# Substitutions in a nanobody against a mycobacterial DUF3060 protein

The target is a DUF3060 domain-containing protein from Mycobacterium.

Target sequence: MKLDGDNNTYTITGHCRRLEVFGSANRVTVDSADTISVFGDDNALIYHSGSPTINKTGNNNAVSQRSNAR

Starting nanobody, numbered sequentially: QVQLVESGGGSVQAGGSLRLSCAASGTTSLISHMGWFRQAPGKEREGVAALNVKTGKTYYADSVKGRFTVSLDNAKNTVYLQMNSLKPEDTALYYCAALARIPGSTSSTDHDMYWGQGTQVTVSA

Backbone model:
Amino acid sequence: MKLDGDNNTYTITGHCRRLEVFGSANRVTVDSADTISVFGDDNALIYHSGSPTINKTGNNNAVSQRSNAR
Amino acid sequence: QVQLVESGGGSVQAGGSLRLSCAASGTTSLISHMGWFRQAPGKEREGVAALNVKTGKTYYADSVKGRFTVSLDNAKNTVYLQMNSLKPEDTALYYCAALARIPGSTSSTDHDMYWGQGTQVTVSA
Repeated sequence: MKLDGDNNTYTITGHCRRLEVFGSANRVTVDSADTISVFGDDNALIYHSGSPTINKTGNNNAVSQRSNAR
Repeated sequence: QVQLVESGGGSVQAGGSLRLSCAASGTTSLISHMGWFRQAPGKEREGVAALNVKTGKTYYADSVKGRFTVSLDNAKNTVYLQMNSLKPEDTALYYCAALARIPGSTSSTDHDMYWGQGTQVTVSA
């Protein structure tokens, strides 16, 4: 899954083998992934489960795990 | 529909410099980002530097900030990586990559990543 844009909100359900986000100021939620890569600035990514390999290129990118909200 | 050809790898001593080049051909008008990745033996491939070809913004991994510079020559569709103050830890196979929109799509999810063949950079202590 490759995402390209700025100031977008993406919600990805299910498992993504490779999630690659290009751009800035994006908000991304995914259930799980094997690899999460971010290229840009000011992105916030949330995954719900798993232990993805995380690669960040740029500034102020956050990738964190959060359980699903009720 | 994008082809990438890398050049400029080699061996240098620590503190030295190298410049990598990556020429793109094919449907280059669809490229949104170009960049460099590297893979050292026993490690996973990691992003090194990337450039948004539309805006000119550049992005760097923390490990190379201040030492590496990515740039684009639009007339030649060529991206460069200037690597200064090289360290033994920079030893890796360096790959050029391009993110390009699938022809006819406007969706932010309809992109393909294209890779070069890789060029070896070896930095001796």

Every structure and outcome here is computed, and none has been confirmed by experiment.

## Step 1: His33 to Lys

His33 to Lys, applied to the starting binder, yields a looser predicted binder. In CDR1, His33 rests against target Phe22, whereas the Lys variant has no reliably modelled complex. A flexible, charged chain probably makes a poor replacement for a flat ring here. The starting design remains the current lead.

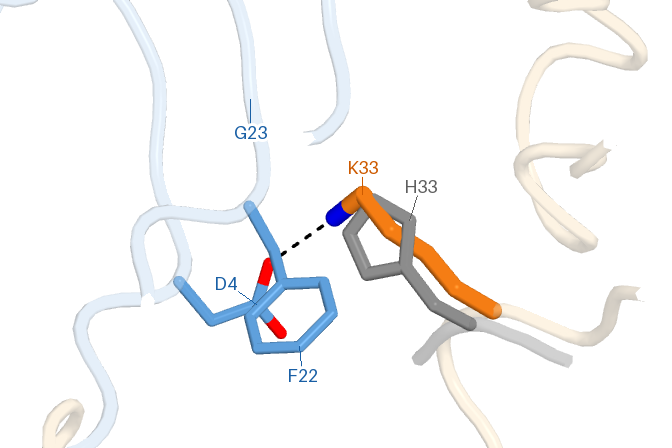
His33 to Lys near target Asp4, Phe22 and Gly23, with the old side chain gray, the new one orange and target residues blue. Only one of the repeated predictions is pictured each time, with dashes for its possible hydrogen bonds; the text counts only contacts that most of the models share.

## Step 2: Ser108 to Arg

When introduced into CDR3, Ser108 to Arg has essentially no effect on predicted binding. Ser108 forms a backbone-to-backbone hydrogen bond with target Asp4 and touches target Tyr10. Arg loses the bond but keeps Tyr10 and reaches target Asn8, which may compensate. The substitution is not kept.

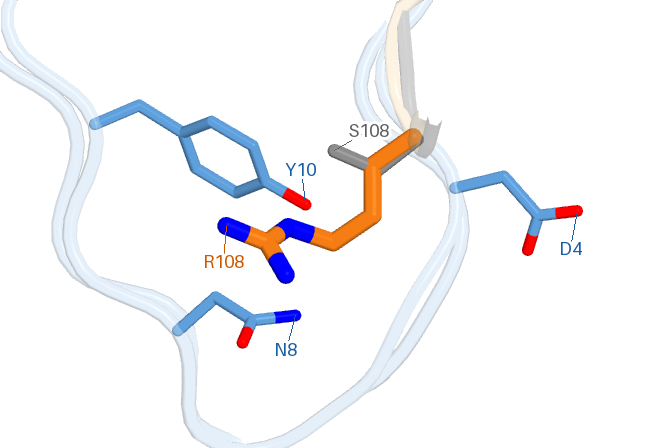
Ser108 to Arg beside target Asp4, Asn8 and Tyr10.

## Step 3: Thr109 to Ser

The computed effect of Thr109 to Ser, judged against the current lead, is neutral. This CDR3 Thr lies against target Met1 and Leu3, while Ser, a methyl group smaller, only grazes Lys2 and Leu3. That packing seems to matter little, and the lead is unchanged.

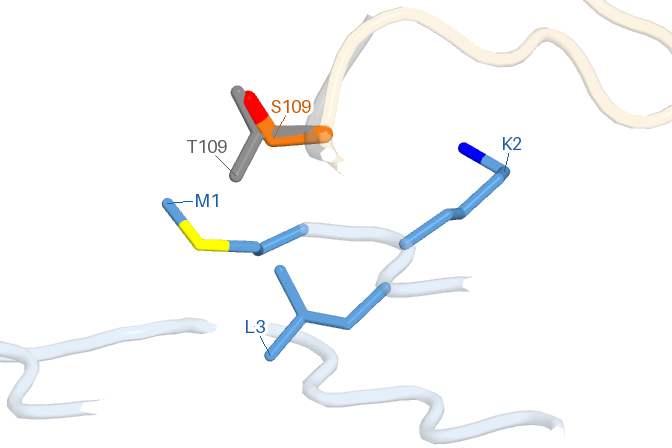
Thr109 to Ser beside target Met1, Lys2 and Leu3.

## Step 4: His33 to Arg and Ser108 to Gly

Modelling suggests that, with His33 to Arg and Ser108 to Gly, the binder loses affinity. His33 normally meets target Phe22, and Ser108 meets target Asp4 and Tyr10. The variant cannot be placed with confidence, and neither substitution can be blamed alone. Both are dropped.

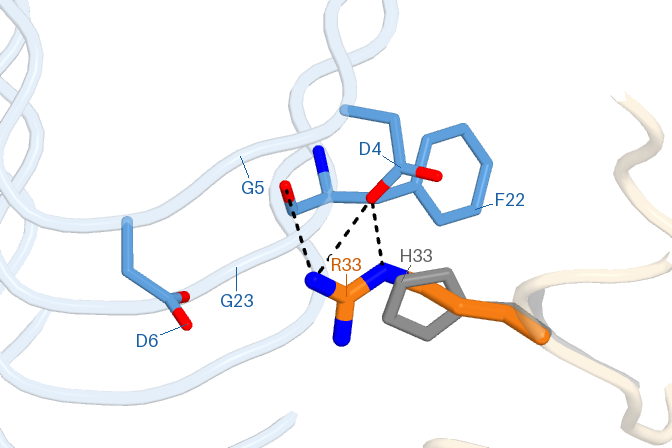
His33 to Arg near target Asp4, Asp6, Phe22 and Gly23.

## Step 5: Met113 to Phe

The likely effect of Met113 to Phe is weaker predicted binding. Met113 in CDR3 fits against target Lys2 and Phe22, but with Phe the docking becomes uncertain. A rigid ring may be unable to follow a surface that flexible Met accommodates. Met stays.

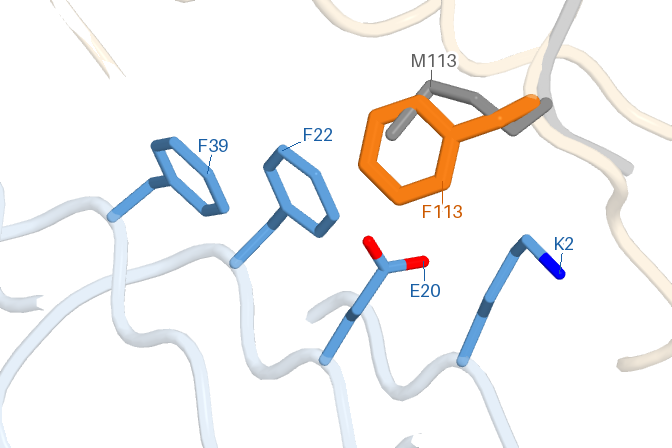
Met113 to Phe, overlaid on the earlier pose, with target Lys2, Glu20, Phe22 and Phe39.

## Step 6: His33 to Tyr

His33 to Tyr yields a binder predicted to hold the target more tightly. Tyr keeps the contact His makes with target Phe22, adds packing against Asp4 and hydrogen bonds to the Gly23 backbone. Elsewhere, binder Ala50 now meets target Phe39. The larger ring with its polar tip seems to suit this mixed aromatic and polar patch. This becomes the current lead.

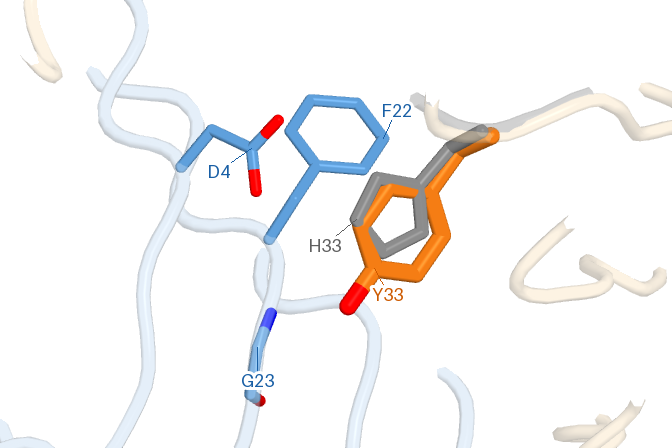
His33 to Tyr beside target Asp4, Phe22 and Gly23.

## Step 7: Tyr59 to Arg

When introduced into CDR2, Tyr59 to Arg severely impairs predicted binding. Tyr59 lies across target Gly40, Asp41, Thr57 and Gly58, and no dependable complex emerges with Arg. Glycines leave backbone exposed for a flat ring to cover, and a possible charge pair with Asp41 apparently cannot replace that fit. Tyr stays.

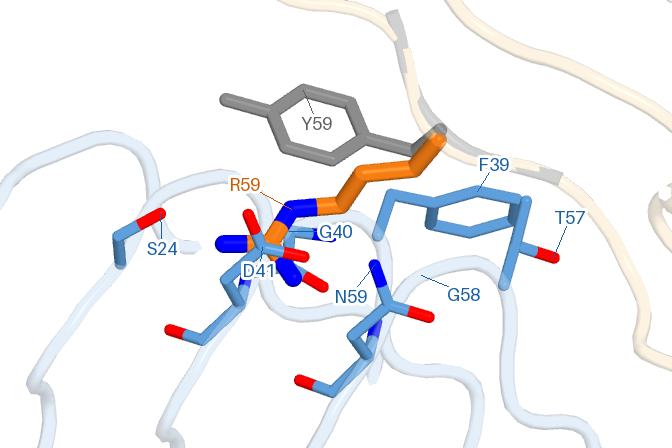
Tyr59 to Arg, overlaid on the earlier pose, with target residues including Gly40, Asp41, Thr57 and Gly58.

## Step 8: Tyr33 to Glu

The effect of Tyr33 to Glu on modelled binding is a large reduction. Tyr33 engages target Asp4, Phe22 and Gly23, while the Glu variant finds no convincing placement. Removing the ring and bringing a negative charge near Asp4 are both plausible costs. The lead keeps Tyr.

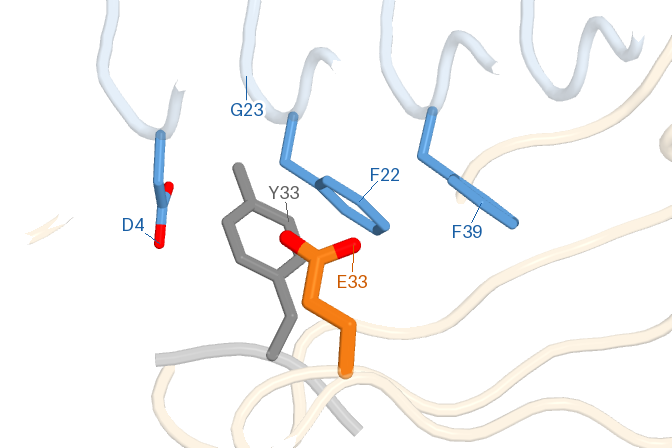
Tyr33 to Glu near target Asp4, Phe22, Gly23 and Phe39.

## Step 9: Ala50 to Met

Modelling suggests that the binder gains affinity with Ala50 to Met. This CDR2 Ala touches only target Phe39, whereas Met reaches Phe22 as well. The longer nonpolar chain probably fills spare room beside these rings and shields them from water. Met50 joins Tyr33 in the current lead.

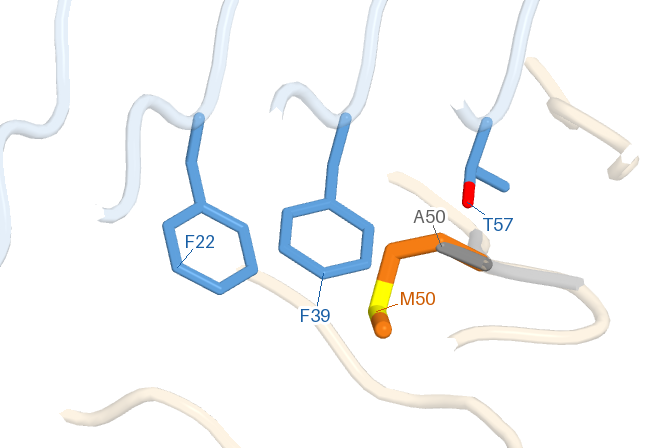
Ala50 to Met beside target Phe22, Phe39 and Thr57.

## Step 10: Ser105 to Thr and Thr109 to Ser

The expected effect of Ser105 to Thr with Thr109 to Ser is that binding gets stronger. Position 105, also in CDR3, makes no lasting target contact either way, and position 109 goes from packing against target Leu3 to brushing Lys2 and Leu3. Meanwhile, binder Ser108 gains a hydrogen bond to the backbone of target Asp4.

The loop may settle more favorably, but neither substitution earns the credit alone, since the neutral result for Thr109 to Ser comes from an earlier lead. Both are carried forward.

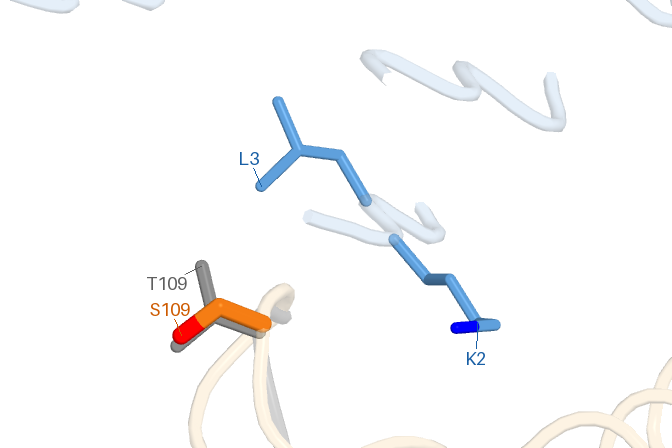
Thr109 to Ser beside target Lys2 and Leu3.

## Step 11: Ser108 to Gly

Ser108 to Gly, applied to this lead, yields a looser predicted binder. Ser108 hydrogen bonds to the target's Asp4 backbone and rests on Tyr10, while Gly holds no consistent contact. Losing the side chain probably also makes the loop floppier. Ser is retained.

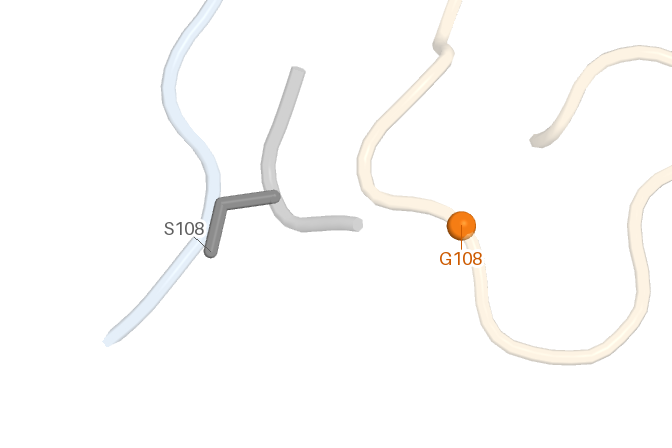
Ser108 to Gly, with the old binder overlaid on the new pose and no target residue near enough to draw.

## Step 12: His111 to Lys

When introduced into CDR3, His111 to Lys impairs computed binding. His111 packs against target Asp4 and hydrogen bonds to it. Lys keeps the packing and forms a salt bridge, but binder Ser108 loses its hold on target Asp4 and Tyr10. An attractive local charge pair seems to cost more elsewhere in the loop than it gains, so His stays.

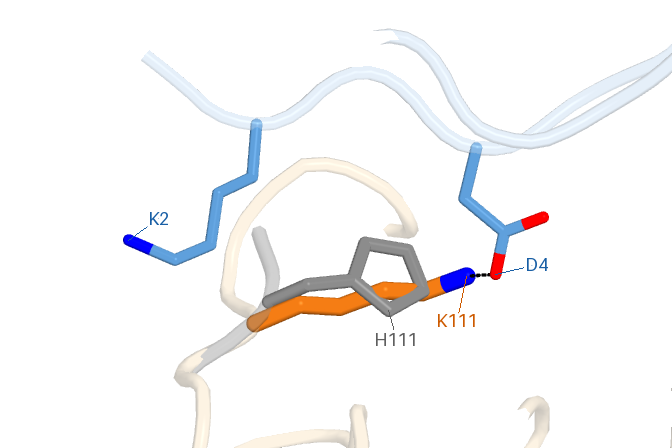
His111 to Lys beside target Lys2 and Asp4.

## Step 13: Met113 to Gln

Judged against the current lead, the predicted effect of Met113 to Gln is a sharp reduction in binding. Met sits against target Lys2 and Phe22, and Gln leaves the complex poorly defined. Gln is similar in length but polar, so together with the Phe result this suggests a need for both flexibility and nonpolar character. Met is retained.

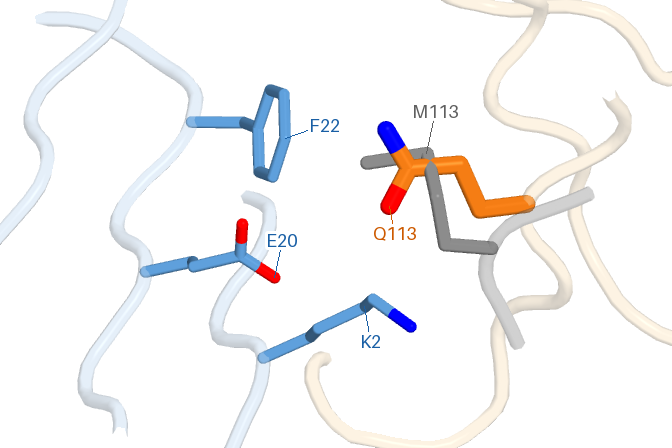
Met113 to Gln near target Lys2, Glu20 and Phe22.

## Step 14: Tyr33 to Val and Ser108 to Lys

Modelling suggests that, with Tyr33 to Val and Ser108 to Lys, the binder loses much of its affinity. The original residues together engage target Asp4, Tyr10, Phe22 and Gly23, and the variant has no trustworthy arrangement to compare. Val may be too short to replace the ring, though its share cannot be separated from that of Lys. Neither is kept.

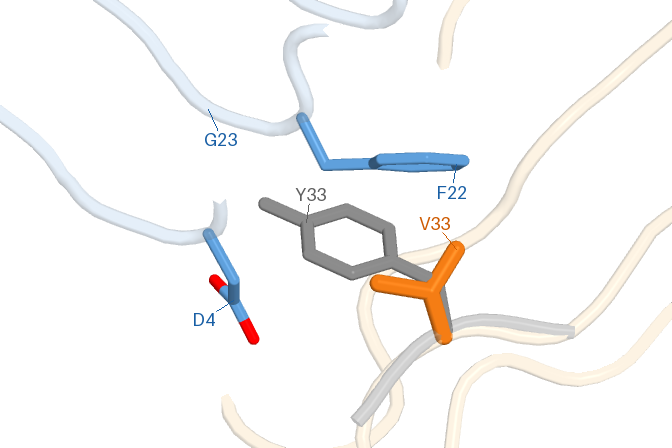
Tyr33 to Val, overlaid on the earlier pose, with target Asp4, Phe22 and Gly23.

## Step 15: Ser108 to Leu

With Ser108 to Leu, binding is expected to get weaker. Leu gives up the hydrogen bonding to target Asp4 and the packing on Tyr10, and merely skims Lys2 and Asp4. Unlike Arg in the starting design, it appears to find nothing substantial in exchange. The lead is unchanged.

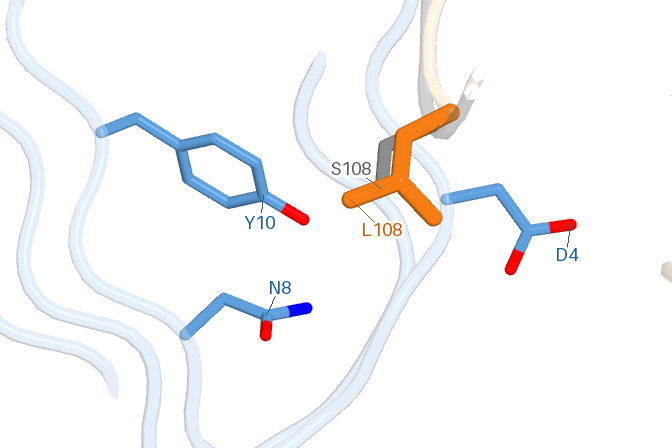
Ser108 to Leu near target Asp4, Asn8 and Tyr10.

## Step 16: Ser108 to Trp and Asp112 to Gln

Ser108 to Trp and Asp112 to Gln together yield a far looser predicted binder. Trp lies against target Leu3 and Tyr10 but lacks Ser's hydrogen bonding to Asp4. Nearby in CDR3, Asp112 has a faint contact with target Lys2 that Gln does not maintain. Lost backbone pairing and lost charge attraction could each contribute, and both substitutions are dropped.

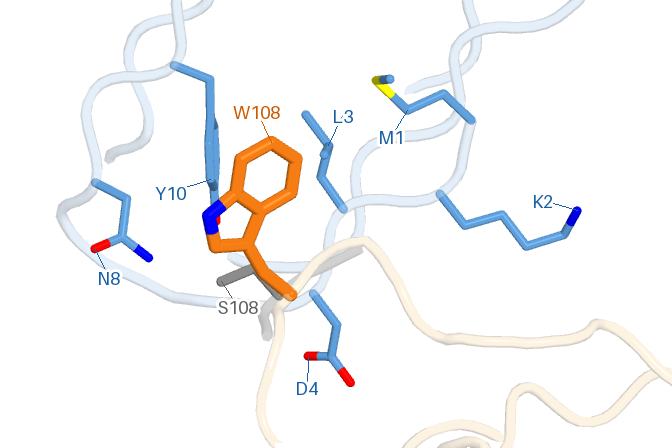
Ser108 to Trp with target residues including Leu3, Asp4 and Tyr10.

## The best design and what this target wants

The best design is the lead from step 10, carrying His33 to Tyr, Ala50 to Met, Ser105 to Thr and Thr109 to Ser. Its predicted binding is far better than the start's, with a confidently modelled interface.

Final sequence: QVQLVESGGGSVQAGGSLRLSCAASGTTSLISYMGWFRQAPGKEREGVAMLNVKTGKTYYADSVKGRFTVSLDNAKNTVYLQMNSLKPEDTALYYCAALARIPGTTSSSDHDMYWGQGTQVTVSA

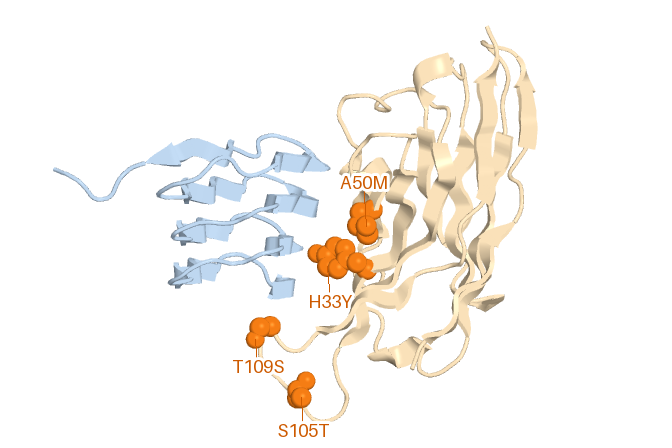
The final complex, with the target pale blue, the binder pale orange and side chains that differ from the start as orange spheres.

The predictions favor covering target Phe22 and Phe39 with aromatic and nonpolar side chains: Tyr at binder position 33 and flexible Met at 50 and 113, alongside the untested Phe37 and Leu99. They also favor binder Tyr59 over the target's Gly40 and Gly58 patch, where framework Tyr60 and Lys65, also untested, add hydrogen bonds.

Around target Asp4, the modelled interface relies on hydrogen bonding from binder Ser108 and His111, joined by Ser32. Binder Thr105 and Ser109 are favored as a pair, perhaps for shaping that loop.

On the binder, the predictions argue against charged residues at 33, Arg at 59, Lys at 111, and Phe or Gln at 113. At 108, Gly and Leu each lose ground and Arg only breaks even, so the favored choice is Ser, paired with the target's backbone.